Scientist: The target is a bacterial DUF5329 domain-containing protein. Its site spans a helical stretch rich in lysine and arginine, neighboring strands and a loop.

The target sequence is: MTRRIFLLLFAMTASLFAREAKEDARIDALLKKVASLEGATFIRNGSEHSAKEAAGHLRKKLGRAGERVKTAEDFIDGCATKSSITGKPYKIRFSDGSEKESGPYLHGELKKIGAAG

The starting binder, a nanobody, is: EVQLVESGGGLVQPGGSLRLSCAASGVTSSDNIMGWFRQAPGKGREFVATHTTGSRGSRTNYADSVKGRFTISRDNAGNSVYLQMNSLRAEDTAVYYCLFADDDLADDPGDDFYWGQGTQVTVSS

Co-folded model of the target and the binder:
């Protein structure tokens, strides 16, 4: 194979599966943030889950979504906002008893990650 | 592999009742979700009802359009799910699909998510 053919084939295959490394890092930071909320309860279709369980669930949803998730914002909107089965929003009950919808909460956290960076 | 067999569809007049059944085979987990979606002509699939069972207890969820009219239930063995449909309306006309997914990850379809072939419900005078 010539250098030109090799480069074209490599570029085509990379673009089919590539998510930019900066977006992977942003998504990883969000998942670490979710896992870090050990005092919080994550509510999904009325079921209560620990922070560890919630982070694991979101990692699996990310894996299923594959290349459809191109940005951290796509991850929040597509994986972390509402149930794909019932359409009900995900919620977080924090240790102080307050509740927030997971989608808006994580968008806010994502802005903090970008501001620090 | 999980297989789902639906039954109980048919033609009924407005205000009537039908009971749909779905039998699952090949189930290996006691923690799972079963339920029903429907698809009317020219529309996408619409959530109807789910029944979640397992170590976290039992819970039902309903679409707002069917609350108070439809009741989802399971048999004692937990491998069959039923949809009792009362006070049927023309807008309930659709193909009704059974679904199955594992509870730990059942919030979204994935490798462990299965559809039945569907059963027709027609509400017409």
């Amino acid at each position: 194979m010539t250098r030109r053919i090799f480069l074209l084939l490599f570029a085509m295959t990379a673009s089919l599966f590539a998510r930019e490394a900066k977006e992977d890092a942003r998504i990883d930071a969000l998942l670490k943030k979710v896992a870090s909320l050990e005092g919080a309860t994550f509510i999904r279709n009325g079921s209560e889950h620990s922070a560890k369980e919630a982070a694991g669930h979101l990692r699996k949803k990310l894996g299923r979504a594959g290349e459809r998730v191109k940005t951290a914002e796509d991850f929040i909107d597509g994986c972390a906002t509402k149930s794909s089965i019932t359409g009900k929003p995900y919620k977080i009950r924090f240790s102080d008893g307050s509740e927030k919808e997971s989608g808006p909460y994580l968008h806010g956290e994502l802005k903090k990650i970008g501001a620090a960076g | 592999e999980v297989q789902l067999v639906e039954s109980g569809g048919g033609l009924v007049q407005p205000g009537g009742s039908l009971r749909l059944s779905c039998a699952a085979s090949g189930v290996t987990s006691s923690d799972n979700i079963m339920g029903w979606f429907r698809q009317a002509p020219g529309k996408g699939r619409e959530f109807v009802a789910t029944h979640t069972t397992g170590s976290r207890g039992s819970r039902t969820n309903y679409a707002d359009s069917v609350k108070g009219r439809f009741t989802i239930s399971r048999d004692n063995a937990g491998n069959s799910v039923y949809l009792q449909m009362n006070s049927l309306r023309a807008e309930d006309t659709a193909v009704y699909y059974c679904l199955f997914a594992d509870d730990d990850l059942a919030d979204d379809p994935g490798d462990d998510f299965y559809w039945g072939q569907g059963t027709q419900v027609t509400v017409s005078s």

Colleague: Every structure and binding outcome here is computed rather than measured. Numbering runs sequentially along each chain, without an antibody scheme.

Scientist: The first trial makes D103T and L105F in the binder's CDR3 loop. D103 grazes target R44, and L105 rests against target K60. True or false: the pair boosts predicted affinity.

Colleague: False; predicted affinity goes down, and no reliable pose emerges. Losing an acid near a basic surface or adding a bulky ring could be responsible.

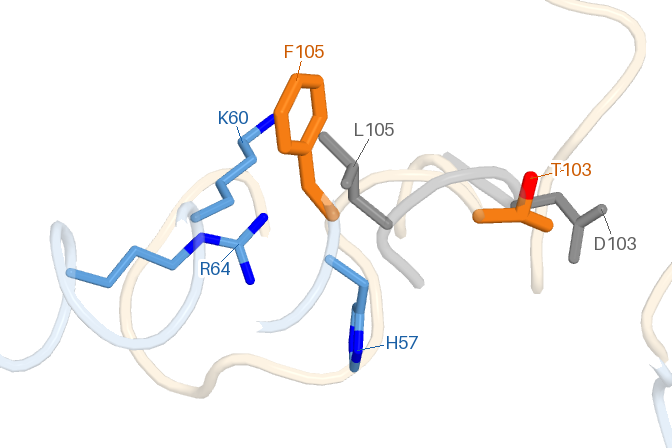
Binder D103T and L105F overlaid on the earlier pose near target H57, K60 and R64, with old side chains gray, new ones orange and target residues blue. Throughout, dashed lines are the polar contacts of just the one model drawn; a bond that most other predictions lack is treated as absent in the text.

Scientist: Binder R56, in CDR2, forms a salt bridge with target E53, lies against H49 and hydrogen-bonds to the E48 backbone. Is R56L with D103G harmful or helpful?

Colleague: Harmful, by prediction. The binder's placement is uncertain, but leucine cannot make those polar contacts, and glycine may loosen CDR3.

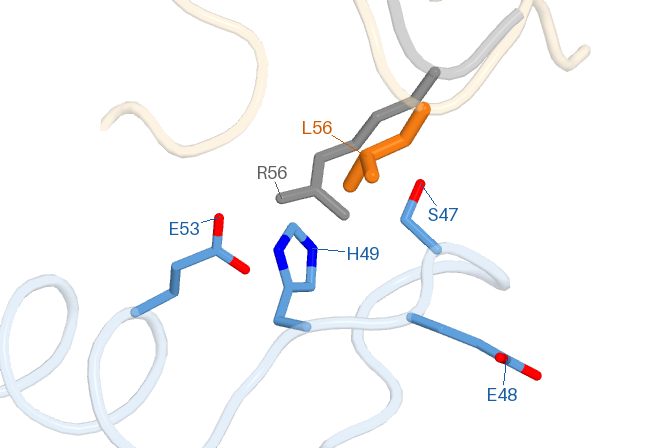
Binder R56L overlaid near target S47, E48, H49 and E53.

Scientist: Binder T50 only brushes target I85 and T86, while binder L105 still meets target K60. Is T50L with L105D bad news for binding?

Colleague: No, the prediction is good news, and this becomes the working design. L50 packs against target I85, and D105 forms a salt bridge with target R44. Binder D107 also gains a bridge to target K61 and a hydrogen bond to the S84 backbone. Each replacement seems to suit its neighbor, hydrophobic beside hydrophobic and acid beside base, though their contributions cannot be separated.

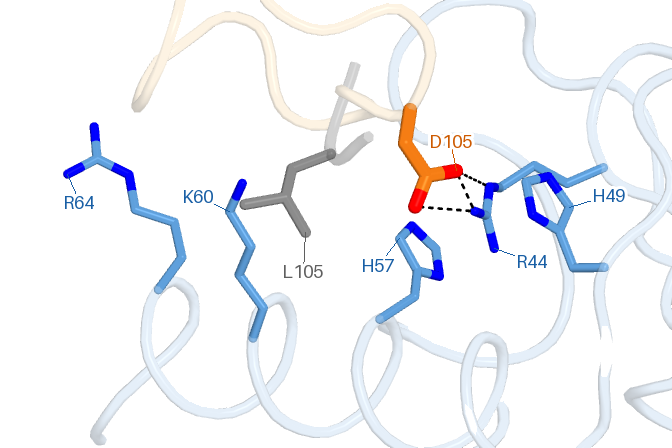
Binder L105D beside target R44, H57 and K60.

Scientist: Binder D105 now pairs with target R44, and binder D112 with target K60. Does D105W with D112Y disrupt the association?

Colleague: Yes, the modeled association is disrupted, with no dependable pose. Neutral aromatic rings probably cannot make up for the lost charge pairing.

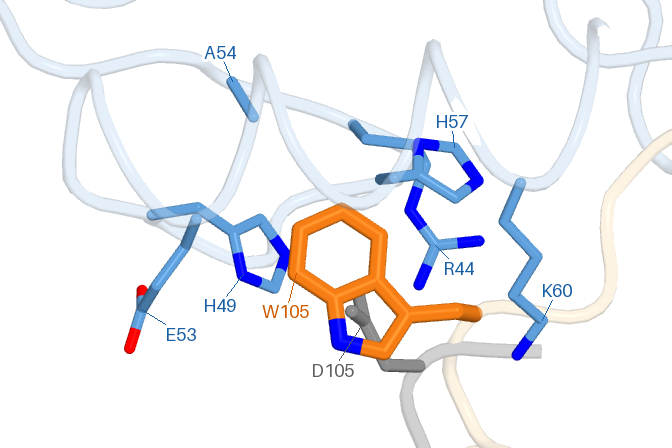
Binder D105W among target R44, H49, H57 and K60.

Scientist: Binder D107 bridges to target K61, touches R44 and hydrogen-bonds to S83, Y90 and the S84 backbone. Binder F113 leans on target I85. Rate D107L with F113I: helps, hurts or neutral?

Colleague: It hurts predicted binding badly. The new contacts are unresolved, but leucine cannot sustain that polar network, and isoleucine may cover target I85 less well.

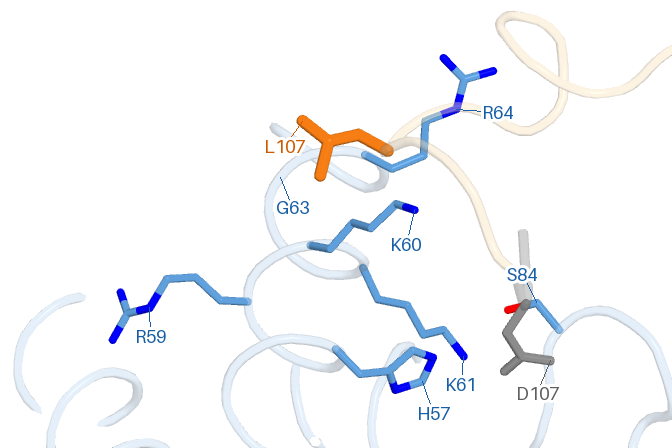
Binder D107L overlaid near target H57, K61 and S84.

Scientist: Take the binder acids facing target R44 and K60 again. Does D105G with D112R give the target a stronger partner than the working design?

Colleague: No, a far weaker one is predicted, without a settled pose. Both acids disappear, and arginine may be repelled by the basic helix.

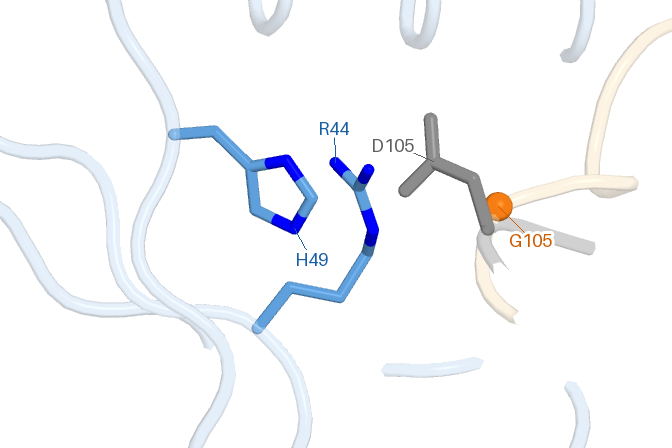
Binder D105G overlaid near target R44 and H49.

Scientist: Binder R56 contacts target E48, H49 and E53, while binder S58 has no steady partner. True or false: R56N with S58A raises predicted affinity.

Colleague: False; it falls, and the binder cannot be placed reliably. In this combination, arginine's lost contacts may go uncompensated, or alanine may alter the loop.

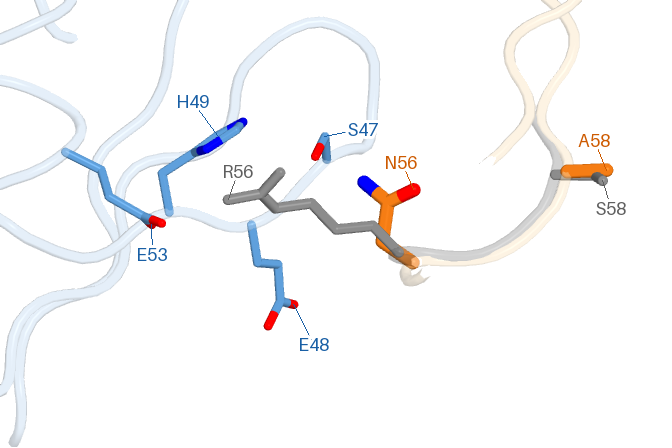
Binder R56N and S58A overlaid near target E48, H49 and E53.

Scientist: Binder D107 holds its network around target K61, S83 and Y90, and binder D112 pairs with target K60. Is D107N with D112E harmful or helpful?

Colleague: Harmful in the model, with no trustworthy contacts to inspect. Asparagine keeps roughly the shape but drops the charge, while glutamate keeps the charge and adds length. This trial alone cannot say which matters.

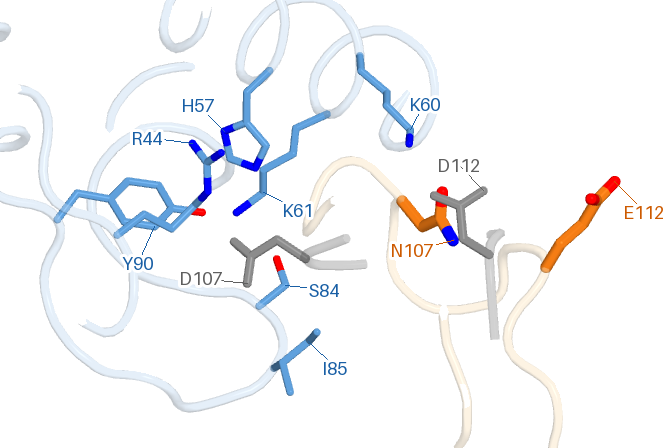
Binder D107N and D112E overlaid near target K60, K61, S84 and Y90.

Scientist: Binder L50 sits against target I85, and binder D111 skims target R64. Is L50Q with D111W bad news?

Colleague: Yes, it is bad news for predicted binding, and the pose is unclear. Glutamine may suit the hydrophobic contact poorly, and tryptophan removes an acid near the basic helix.

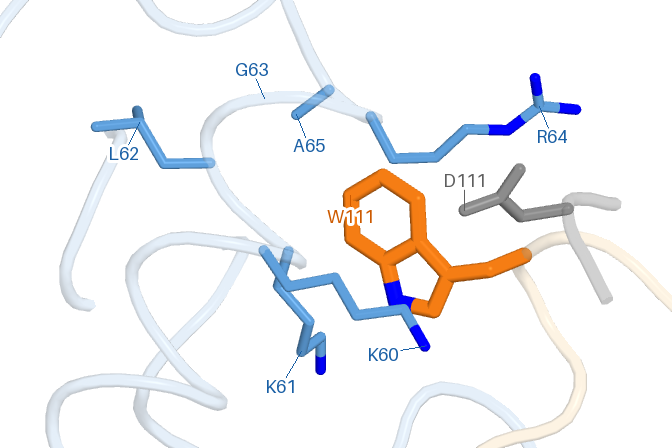
Binder D111W overlaid near target K60, K61 and R64.

Scientist: Does R56F alone, replacing the binder arginine that touches target E48, H49 and E53, disrupt the association?

Colleague: Yes, severely, according to the prediction. No convincing pose results, but the loss belongs to this one replacement. A nonpolar ring seems a poor substitute for a hydrogen-bonding side chain here.

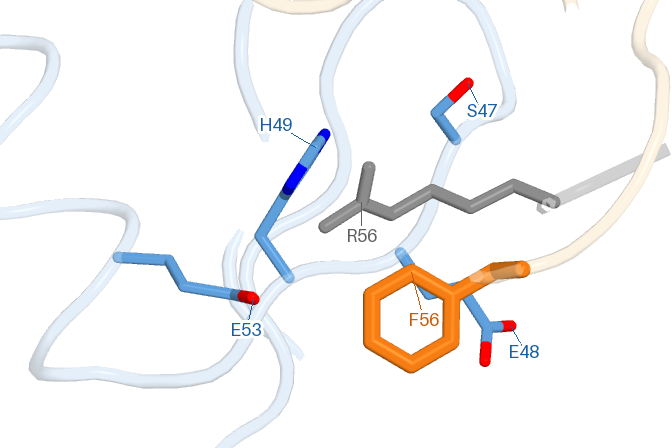
Binder R56F beside target S47, E48, H49 and E53.

Scientist: Rate D112K alone, at the binder's salt bridge to target K60: helps, hurts or neutral?

Colleague: It hurts computed binding and leaves the pose in doubt. Lysine facing lysine probably turns attraction into repulsion.

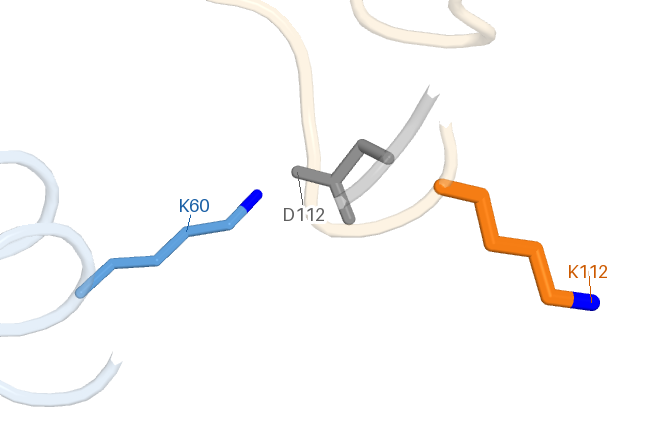
Binder D112K overlaid near target K60.

Scientist: At that same bridge to target K60, does binder D112E alone make a stronger partner?

Colleague: Yes, a stronger one is predicted, and E112 joins the working design. It keeps the bridge to target K60 and adds both a bridge and packing with R64. The extra methylene probably lets the acid reach both. This also points to D107N as the likely liability when the two come together.

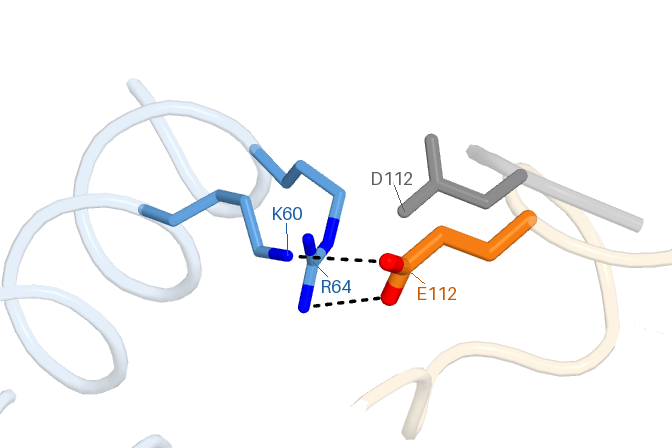
Binder D112E with target K60 and R64.

Scientist: Binder D107 still engages target K61, S83, S84 and Y90. True or false: D107G boosts predicted affinity.

Colleague: False; it drops sharply, and no reliable pose remains. This isolates the aspartate's importance. Glycine has no side chain to make its bonds and may also leave the loop too flexible.

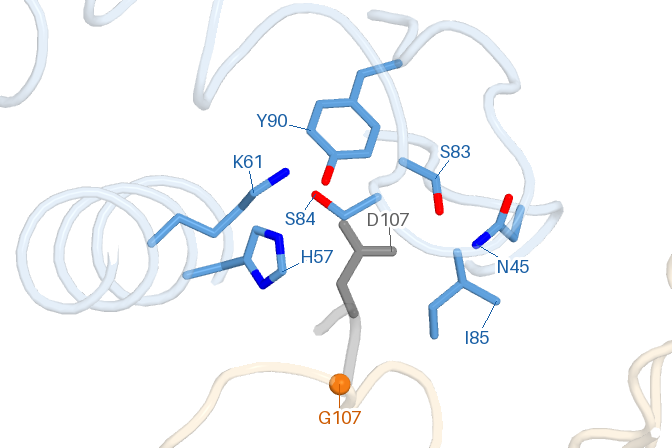
Binder D107G overlaid near target K61, S83, S84 and Y90.

Scientist: Binder R56 now hydrogen-bonds to target H49 and bridges to E53, while binder R59 hydrogen-bonds to target S47. Is R56N with R59N harmful or helpful?

Colleague: Very helpful, by prediction, and both enter the working design. N56 hydrogen-bonds to the backbone of target G46 and E48 and lies against S47. N59 bonds to the target G46 backbone, and binder S55 to that of target E48. Binder L50 gains contact with target N45, and target K60 now bridges to binder D105 instead of D103.

Shorter amides plausibly let CDR2 settle against the target's backbone, and shedding positive charge may help too. Since R56N loses when paired with S58A in an earlier design, its value may depend on context, or N59 may supply much of the gain.

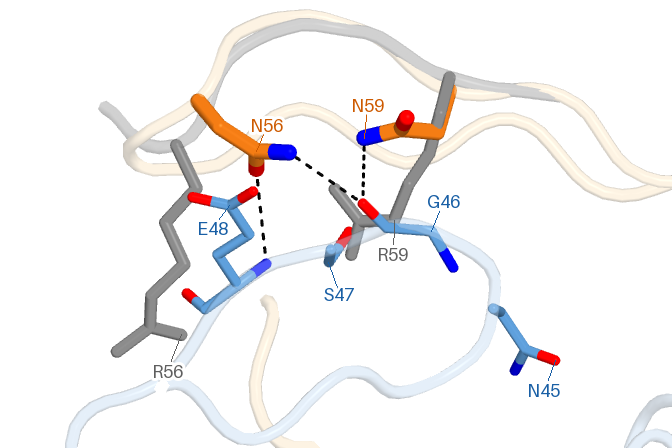
Binder R56N and R59N near target G46, S47 and E48, with the old binder overlaid on the new pose.

Scientist: Binder D108 rests on target R64, and binder E112 bridges to target K60 and R64. Is D108N with E112R bad news?

Colleague: Yes, very bad news for predicted binding. N108 only brushes target R64 and A65, and R112 finds no steady partner. The pose shifts, and binder S55 and N56 lose hydrogen bonds to the target's backbone. Making CDR3 less negative beside the basic helix probably unsettles the wider interface.

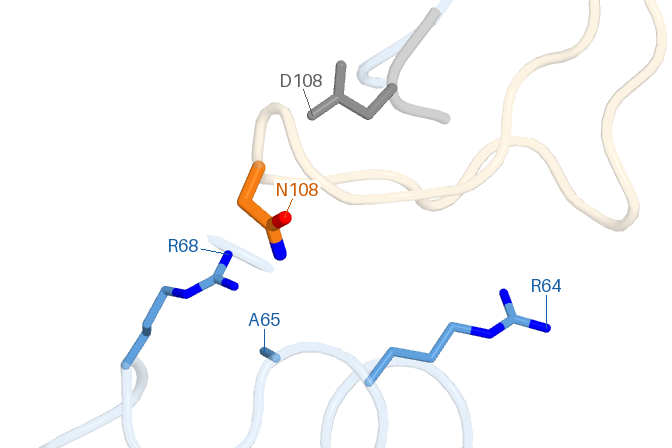
Binder D108N near target R64, A65 and R68, with the old binder overlaid.

Scientist: Binder D103 and D104 make only glancing contact, with target K60 and H49 respectively. Does D103Y with D104Q disrupt the association?

Colleague: Yes, the modeled association suffers greatly. Neither new residue has a steady contact. Binder N56 and N61 lose bonds to the backbone of target G46 and N45, although N61 gains one to target K88. The old residues' slight contacts do not explain so large a loss; overall charge or loop shape may matter.

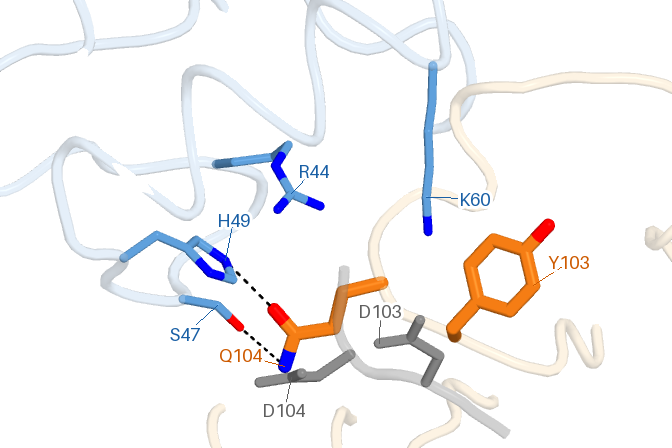
Binder D103Y and D104Q near target R44, H49 and K60.

Scientist: Binder D107 keeps its polar network and now also touches target H57 and I85, while binder D108 meets target R64. Rate D107M with D108E: helps, hurts or neutral?

Colleague: It hurts heavily in the prediction. The binder shifts, with M107 against target A65, R68 and G78, and E108 scarcely reaching target R68 and S84. Some contacts form elsewhere, but CDR2 loses bonds to the target's backbone and binder F47 leaves target I85. Losing the aspartate anchor is the likeliest cause, though E108 may contribute.

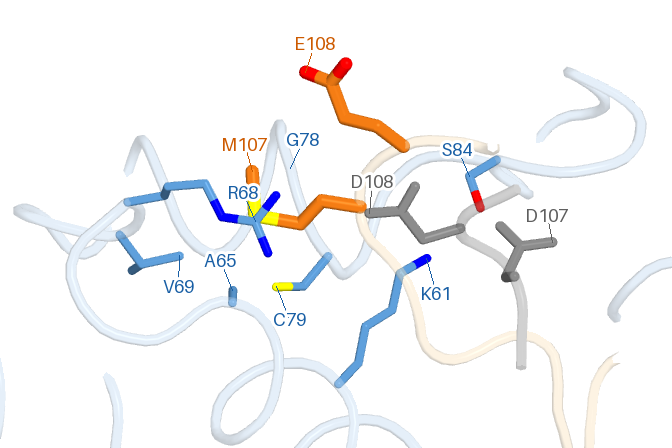
Binder D107M and D108E near target A65, R68, G78 and S84, with the old binder overlaid.

Scientist: With binder D103 grazing target K60, and binder D107 bonded to target K61, S83, S84 and Y90, does D103N with D107M make a stronger partner?

Colleague: No, a much weaker one is expected, with no clear pose. Methionine cannot reproduce the aspartate's bonds, and neutralizing D103 may add to the cost.

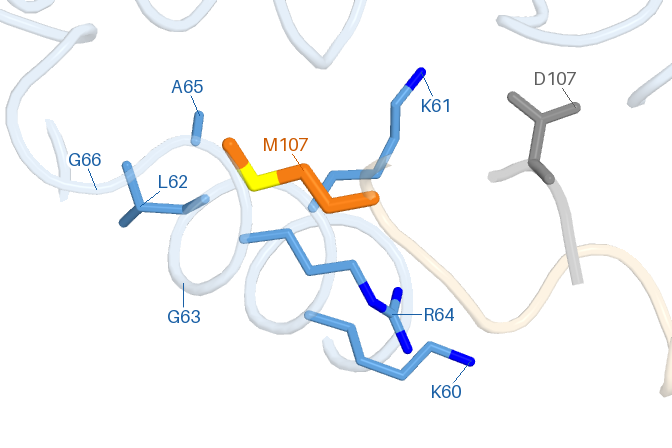
Binder D107M overlaid near target K60, K61, R64 and A65.

Scientist: Which design is best overall?

Colleague: The working design with T50L, R56N, R59N, L105D and D112E. It is predicted to bind far better than the start, with a confidently modeled interface.

Its sequence is: EVQLVESGGGLVQPGGSLRLSCAASGVTSSDNIMGWFRQAPGKGREFVALHTTGSNGSNTNYADSVKGRFTISRDNAGNSVYLQMNSLRAEDTAVYYCLFADDDDADDPGDEFYWGQGTQVTVSS

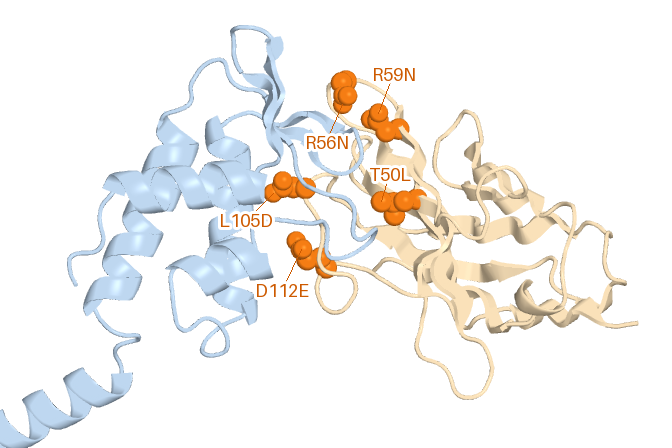
The final complex, with the target pale blue, the binder pale orange and side chains that differ from the start as orange spheres.

Scientist: What does this target want from a binder?

Colleague: The predictions favor an acidic CDR3. Binder position 107 needs aspartate for target K61, S83, S84 and Y90. Glutamate at binder 112 spans target K60 and R64, and aspartate at binder 105 pairs with target R44 and K60. They also favor hydrophobic cover for target I85, from binder F37, F47, L50 and F113, and asparagines together at binder 56 and 59 to hydrogen-bond with the target's backbone around G46 and E48.

They argue against a positive charge at binder 112, a hydrophobic residue at 56 and every tested replacement of D107. Even lightly engaged CDR3 acids look worth keeping, although that evidence comes only from paired replacements.